# Residue replacements in a nanobody against the ATP synthase epsilon chain

An exposed tryptophan marks the site studied here, standing in a loop with an acidic and a basic helix residue close by. It belongs to the ATP synthase epsilon chain from Pseudobdellovibrionaceae, part of the rotary enzyme that makes ATP. The binder is a nanobody, a single antibody domain that makes contact mainly through three loops, CDR1 to CDR3. Nobody has measured binding here: every structure and every outcome below is computed by a structure prediction model.

Target sequence: MFKLNFATPDKKVVTDMELEEITLPAFSGELNVLPGHSPLMTTLEAGILKYRLKNGQTDKVAISWGYCQISTEAVNVLAETAVHADEIEVKVVEEHLKQFENKLATESLDEVDWEKTRHEIGRLKAEIDLVGENKKH

Starting design: QVQLQESGGGLVQAGGSLRLSCAASGSDLRILEGGWYRQAPGKLRELVAAIEINGATKYADSVKGRFTISRDNAKNTVYLQMNSLKAEDTAVYYCNALILVGDKPKHYWGQGTQVTVSS

Numbering runs sequentially along each chain and is not an antibody scheme.

The tryptophan is target Trp65. In the starting design, binder CDR3 residues Leu98, Pro105 and His107 lie against it, and His107 also reaches target Glu115 and His119. CDR1 and CDR2 cover a second patch around target Phe27, Met41, Thr43 and Glu45, where binder Lys58 forms a salt bridge with Glu45. Framework residues Tyr37, Arg45 and Trp109 meet the target helix near Glu111 and Trp114. Each round below changes the working design, meaning the best design so far, and is compared with it.

## Round 1: N54V, P105M, H107Y

The first round changes one CDR2 residue and two in CDR3. In the starting design, Asn54 hydrogen-bonds to the backbone of target Met41, Pro105 touches Trp65, Tyr67 and Leu78, and His107 contacts Trp65, Glu115 and His119, with a hydrogen bond to His119.

Together the replacements are expected to reduce affinity greatly, and the starting design stays the working design. The model finds no dependable placement for the variant, so its contacts cannot be read. Valine cannot make the side-chain hydrogen bond of Asn54, which may contribute, but the three effects cannot be separated.

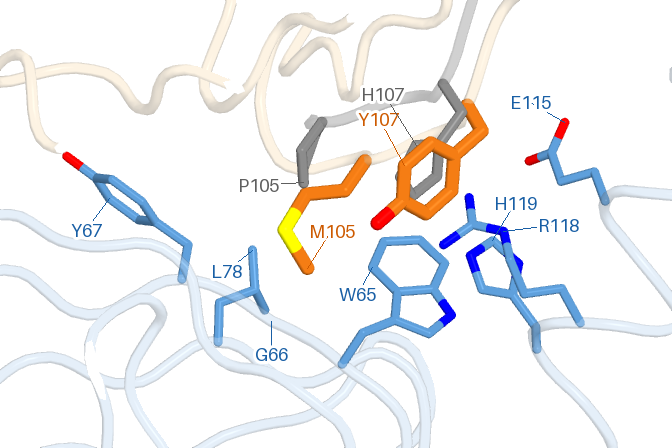
Close-up of P105M and H107Y near target Trp65, Tyr67, Leu78, Glu115 and His119, with the old side chains in gray, the new ones in orange and the target's residues in blue. Throughout, dashed lines are the polar contacts of just the one model drawn; the text counts only contacts that most of the models share.

## Round 2: G102N, H107F

Both replacements fall in CDR3. Gly102 has no steady contact with the target, while His107 sits against Trp65, Glu115 and His119 and hydrogen-bonds to His119.

Predicted affinity increases, and this variant becomes the working design. Phe107 keeps all three neighbors but gives up the hydrogen bond; Asn102, like the glycine, makes no steady contact. A nonpolar aromatic ring probably suits the surface of Trp65, though a share for G102N cannot be excluded.

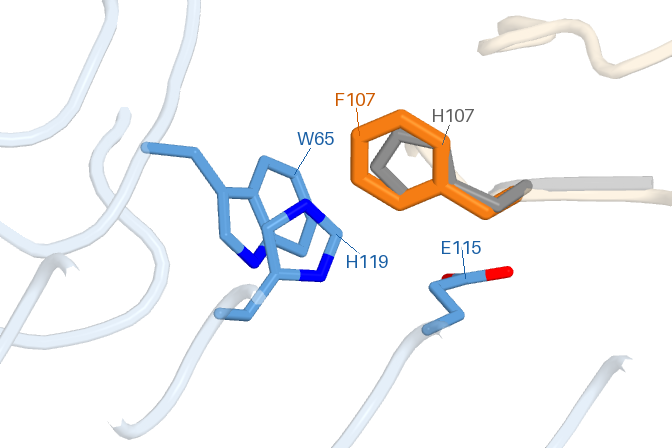
Close-up of H107F beside target Trp65, Glu115 and His119.

## Round 3: E33T, L98K

In CDR1, Glu33 touches Phe27 and hydrogen-bonds to Thr43. In CDR3, Leu98 rests on Trp65. Threonine and lysine take their places.

The modelled interaction gets much weaker, so neither replacement is kept. Thr33 retains the hydrogen bond to Thr43 but loses Phe27. Lys98 still reaches Trp65, and the unchanged Pro105 loses its contact with Tyr67. One likely factor is that a charged lysine is less at home against Trp65 than a greasy leucine.

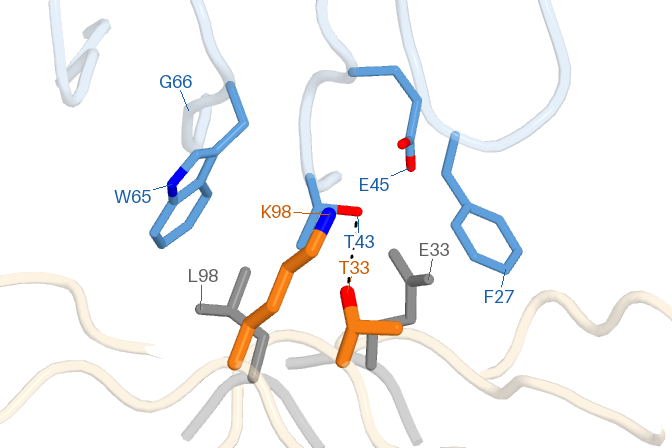
Close-up of L98K and E33T, with target Phe27, Thr43, Glu45 and Trp65 drawn.

## Round 4: E52Y, N54S, A56G

All three replacements are in CDR2. In the working design, Glu52 contacts Phe27 and Thr42 and hydrogen-bonds to Thr42 and to the backbone of Thr43. Asn54 holds the backbone of Met41, and Ala56 lies on Phe27.

The set is expected to reduce affinity by a large margin, and the working design is unchanged. The prediction gives no trustworthy arrangement of the two chains, so the new contacts are unknown. Tyrosine lacks the acidic group of Glu52, and losing that polar anchor is a plausible part of the decline.

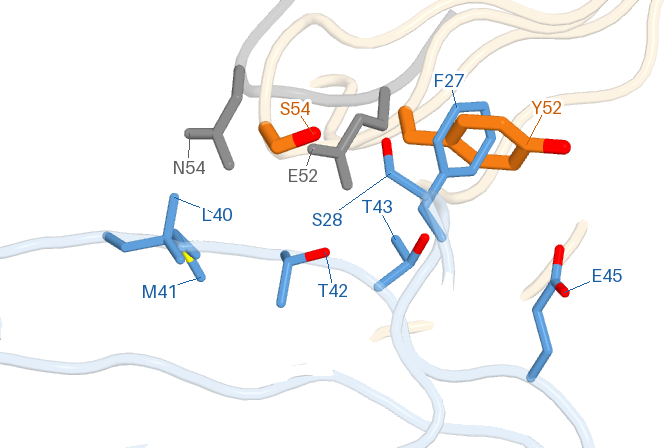
Close-up of E52Y and N54S, the variant laid onto the earlier design's pose, near target Phe27, Met41, Thr42 and Thr43.

## Round 5: T57Y, L100M

Thr57, in CDR2, only grazes Phe27. Leu100, in CDR3, lies against Tyr67. The first becomes a larger aromatic residue, the second a more flexible nonpolar one.

Predicted affinity drops sharply, and both are set aside. The binder now sits differently on the target, and neither Tyr57 nor Met100 has a steady contact. The shift goes with the weaker prediction, but the contacts do not show which replacement, if either alone, causes it.

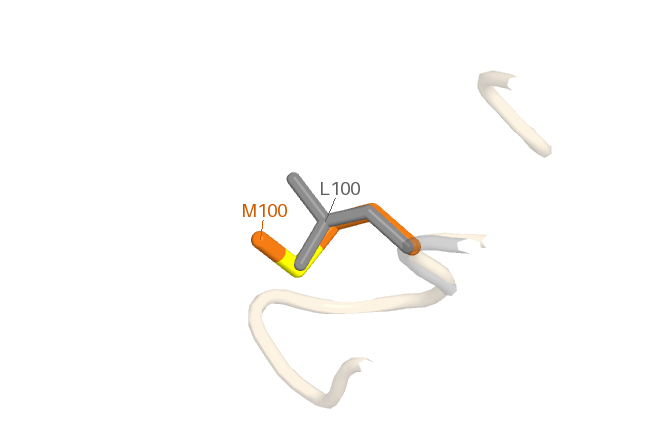
Close-up of L100M, with the old binder laid onto the new pose and no target residue close enough to be drawn.

## Round 6: N54D, F107H

Asn54 hydrogen-bonds to the backbone of Met41, and Phe107 touches Trp65, Glu115 and His119. This round gives position 54 a negative charge and returns position 107 to the starting histidine.

A much weaker interaction is predicted, so the working design keeps Asn54 and Phe107. Yet Asp54 still hydrogen-bonds to Met41, and His107 meets the same three target residues. The listed contacts therefore do not explain the size of the loss.

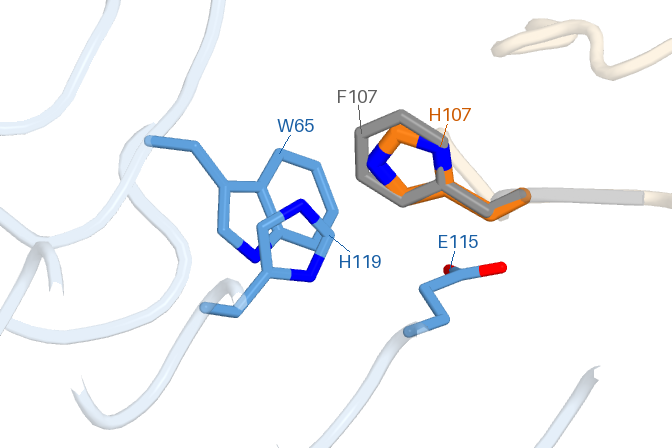
Close-up of F107H beside target Trp65, Glu115 and His119.

## Round 7: E52N, N54Q, F107Y

Here Glu52, with its contacts to Phe27 and Thr42 and its hydrogen bonds to Thr42 and the Thr43 backbone, becomes asparagine. Asn54, bound to the Met41 backbone, gains a longer side chain, and Phe107, set against Trp65, Glu115 and His119, gains a hydroxyl.

The combination is expected to reduce affinity strongly, and nothing is carried forward. Asn52 touches only Phe27. Gln54 keeps its hydrogen bond and adds Leu40, while Tyr107 holds all three neighbors. The lost hydrogen bonds at position 52 are the clearest likely cause, though not an isolated one.

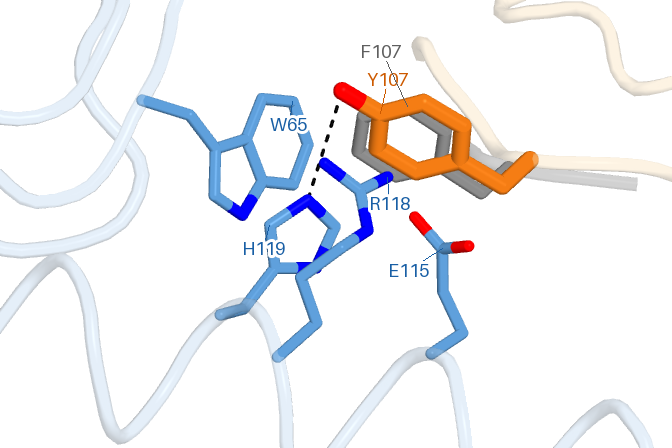
Close-up of F107Y near target Trp65, Glu115, Arg118 and His119.

## Round 8: A56I, K58R, F107H

Ala56 lies on Phe27. Lys58 touches Phe27, hydrogen-bonds to its backbone and forms a salt bridge with Glu45. Phe107 contacts Trp65, Glu115 and His119. The replacements enlarge the first, keep the positive charge of the second and restore histidine at the third.

Predicted affinity decreases greatly, leaving the working design as it is. On paper the contacts look healthy: Ile56 adds Ser28, Arg58 reproduces every lysine contact, and His107 adds a hydrogen bond to Glu115. Only framework Tyr94 loses its contact with Glu111, which seems too little to account for the result.

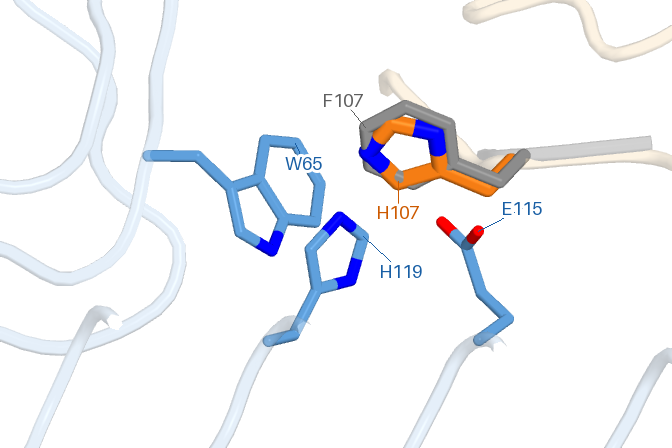
Close-up of F107H beside target Trp65, Glu115 and His119.

## Round 9: E33R, E52D, T57Y

Glu33 contacts Phe27 and hydrogen-bonds to Thr43. Glu52 touches Phe27 and Thr42, with hydrogen bonds to Thr42 and the Thr43 backbone, and Thr57 just brushes Phe27. The round reverses the charge at 33, shortens the acid at 52 and enlarges 57.

The modelled interaction gets stronger, and all three replacements enter the working design. Arg33 keeps its earlier contacts, adds packing on Thr43 and forms a salt bridge with Glu45. Asp52 hydrogen-bonds to Thr42 and to both the side chain and backbone of Thr43. Tyr57 still only skims Phe27. Opposite charges at Arg33 and Glu45 offer a likely reason, but the gain belongs to the set.

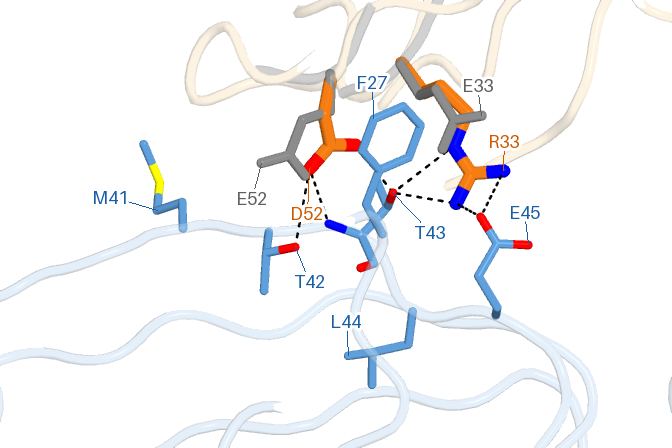
Close-up of E52D and E33R near target Phe27, Thr42, Thr43 and Glu45.

## Round 10: A56W, F107T

Ala56 is a small residue on Phe27, and Phe107 an aromatic one against Trp65, Glu115 and His119. The first becomes very large, the second small and polar.

Together they are expected to reduce affinity by a wide margin, and the working design stands. Trp56 touches Phe27 and Ser28, but nearby Asp52 loses its hydrogen bonds to Thr42 and Thr43. Thr107 reaches only Glu115. These losses plausibly underlie the decline, with no way to apportion them.

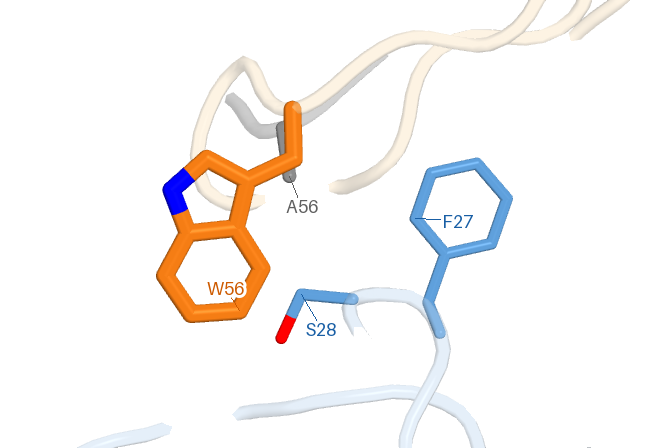
Close-up of A56W beside target Phe27 and Ser28.

## Round 11: R33Y, K58A

Arg33 and Lys58 both touch Phe27 and both form salt bridges with Glu45. Arg33 also contacts and hydrogen-bonds to Thr43, and Lys58 hydrogen-bonds to the Phe27 backbone. Neither replacement carries a charge.

The predicted interaction weakens severely, and the two basic residues remain. No reliable placement emerges for the variant. Removing both positive charges facing Glu45 is the likely reason, although the round cannot say which matters more.

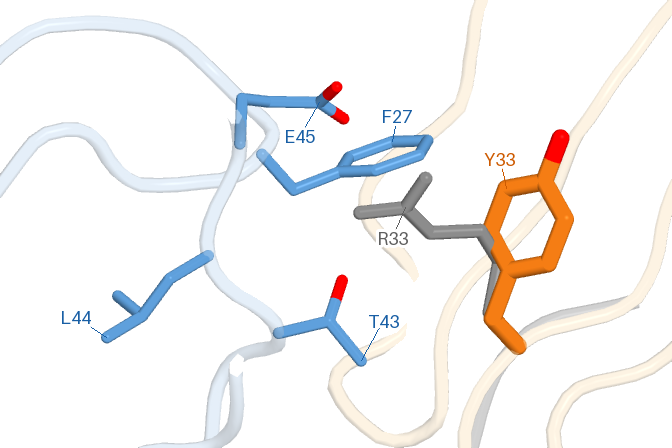
Close-up of R33Y, the variant laid onto the earlier design's pose, near target Phe27, Thr43 and Glu45.

## Round 12: R30I, L100M

Arg30, in CDR1, only skims Met41 and Tyr67. Leu100, which touched Tyr67 at the start, has no steady contact in the current working design. Isoleucine and methionine replace them.

Predicted affinity increases, and both replacements are carried forward. Met100 now lies against Tyr67, while Ile30 has no steady contact. The new nonpolar contact may help, but R30I changes at the same time. L100M also appears in Round 5, with the opposite outcome, so its effect seems to depend on its surroundings.

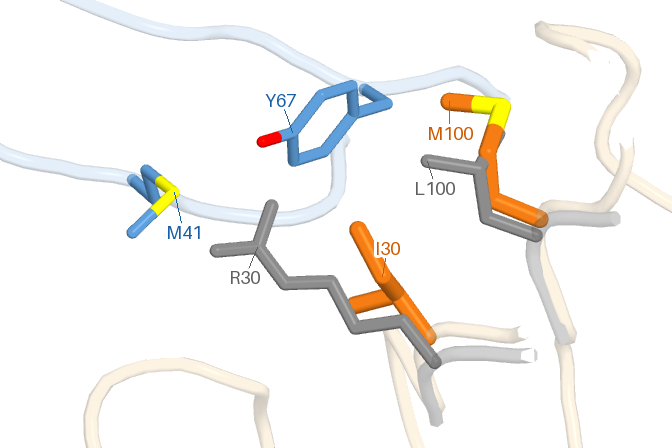
Close-up of L100M and R30I near target Met41 and Tyr67.

## Round 13: A56G, F107H

Ala56 rests on Phe27, and Phe107 on Trp65, Glu115 and His119. The round trims the first to glycine and again tries histidine at the second.

The pair is expected to reduce affinity, a plain loss rather than a drastic one, and the working design is kept. Gly56 merely grazes Phe27 and Ser28. His107 retains its three neighbors and gains a hydrogen bond to Glu115, which evidently does not compensate. Less nonpolar contact at position 56 is one possible reason.

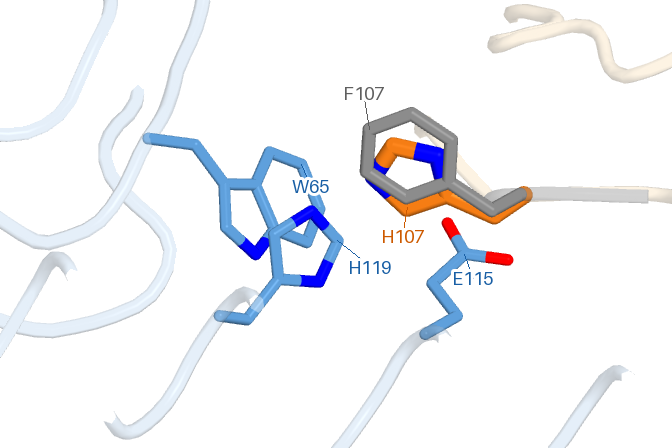
Close-up of F107H beside target Trp65, Glu115 and His119.

## Round 14: L32F, I53W

Leu32, in CDR1, lies on Tyr67. Ile53, in CDR2, touches Met41, Thr42 and Tyr67. Both aliphatic residues give way to larger aromatic ones.

A far weaker interaction is predicted, and Leu32 and Ile53 stay in the working design. The model offers no convincing pose, so no new contacts can be described. The added bulk may not fit this part of the interface.

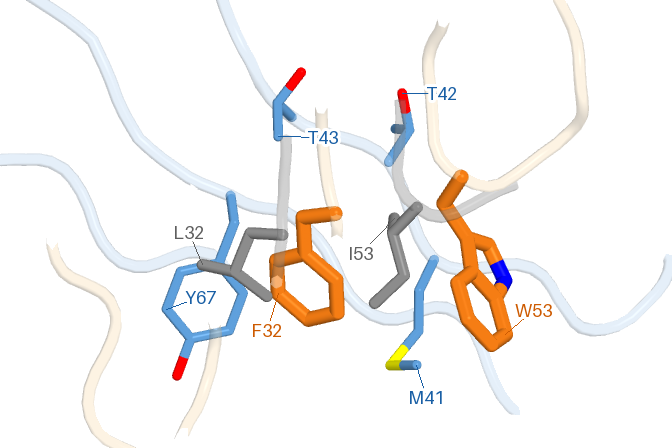
Close-up of I53W and L32F near target Met41, Thr42 and Tyr67.

## Round 15: D52N, N54D

Asp52 touches Phe27 and Thr43 and hydrogen-bonds to Thr42 and to the side chain and backbone of Thr43. Asn54 contacts Leu40 and hydrogen-bonds to the Met41 backbone. The round removes a negative charge at 52 and adds one at 54.

Predicted affinity falls steeply, and neither replacement is adopted. Asn52 preserves every listed contact, whereas Asp54 keeps Leu40 but loses the hydrogen bond to Met41. That loss fits the direction of the change, though D52N may contribute too.

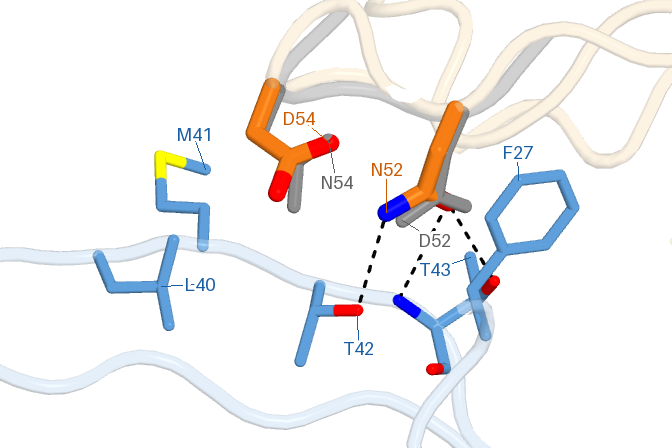
Close-up of D52N and N54D near target Phe27, Leu40, Met41, Thr42 and Thr43.

## The final design

The working design after Round 12 is the overall best, and its predicted affinity is far higher than that of the starting design. It carries R30I, E33R, E52D, T57Y, L100M, G102N and H107F.

Final design sequence: QVQLQESGGGLVQAGGSLRLSCAASGSDLIILRGGWYRQAPGKLRELVAAIDINGAYKYADSVKGRFTISRDNAKNTVYLQMNSLKAEDTAVYYCNALIMVNDKPKFYWGQGTQVTVSS

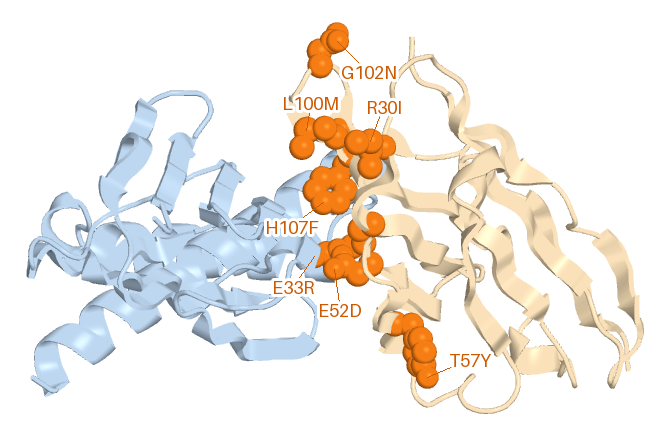
The whole final complex, with the target in pale blue, the binder in pale orange and the side chains that differ from the start as orange spheres.

## What this target wants from a binder

The predictions favor a binder that treats the site as two linked patches. Around target Trp65, they favor nonpolar side chains: Phe107, Leu98 and Pro105. At position 107, histidine, tyrosine and threonine appear only in weaker combinations, even when histidine gains a hydrogen bond. Leu32, Ile53 and Met100 supply nonpolar contact at neighboring Tyr67, but methionine at 100 has mixed results.

Around target Phe27 and Glu45, the predictions favor positive charge at binder positions 33 and 58, an acid at 52 to hydrogen-bond with Thr42 and Thr43, and asparagine at 54 to hold the Met41 backbone. Alanine at 56 is the safest choice tested, since glycine, isoleucine and tryptophan all occur in weaker sets.

What to avoid is losing the charges that face Glu45, replacing the acid at 52, or crowding positions 32, 53 and 56 with large aromatic residues. Because every round combines replacements, these are preferences rather than proven single effects. Preserved contacts are no guarantee either: several variants keep nearly all of theirs and are still predicted to bind much more weakly.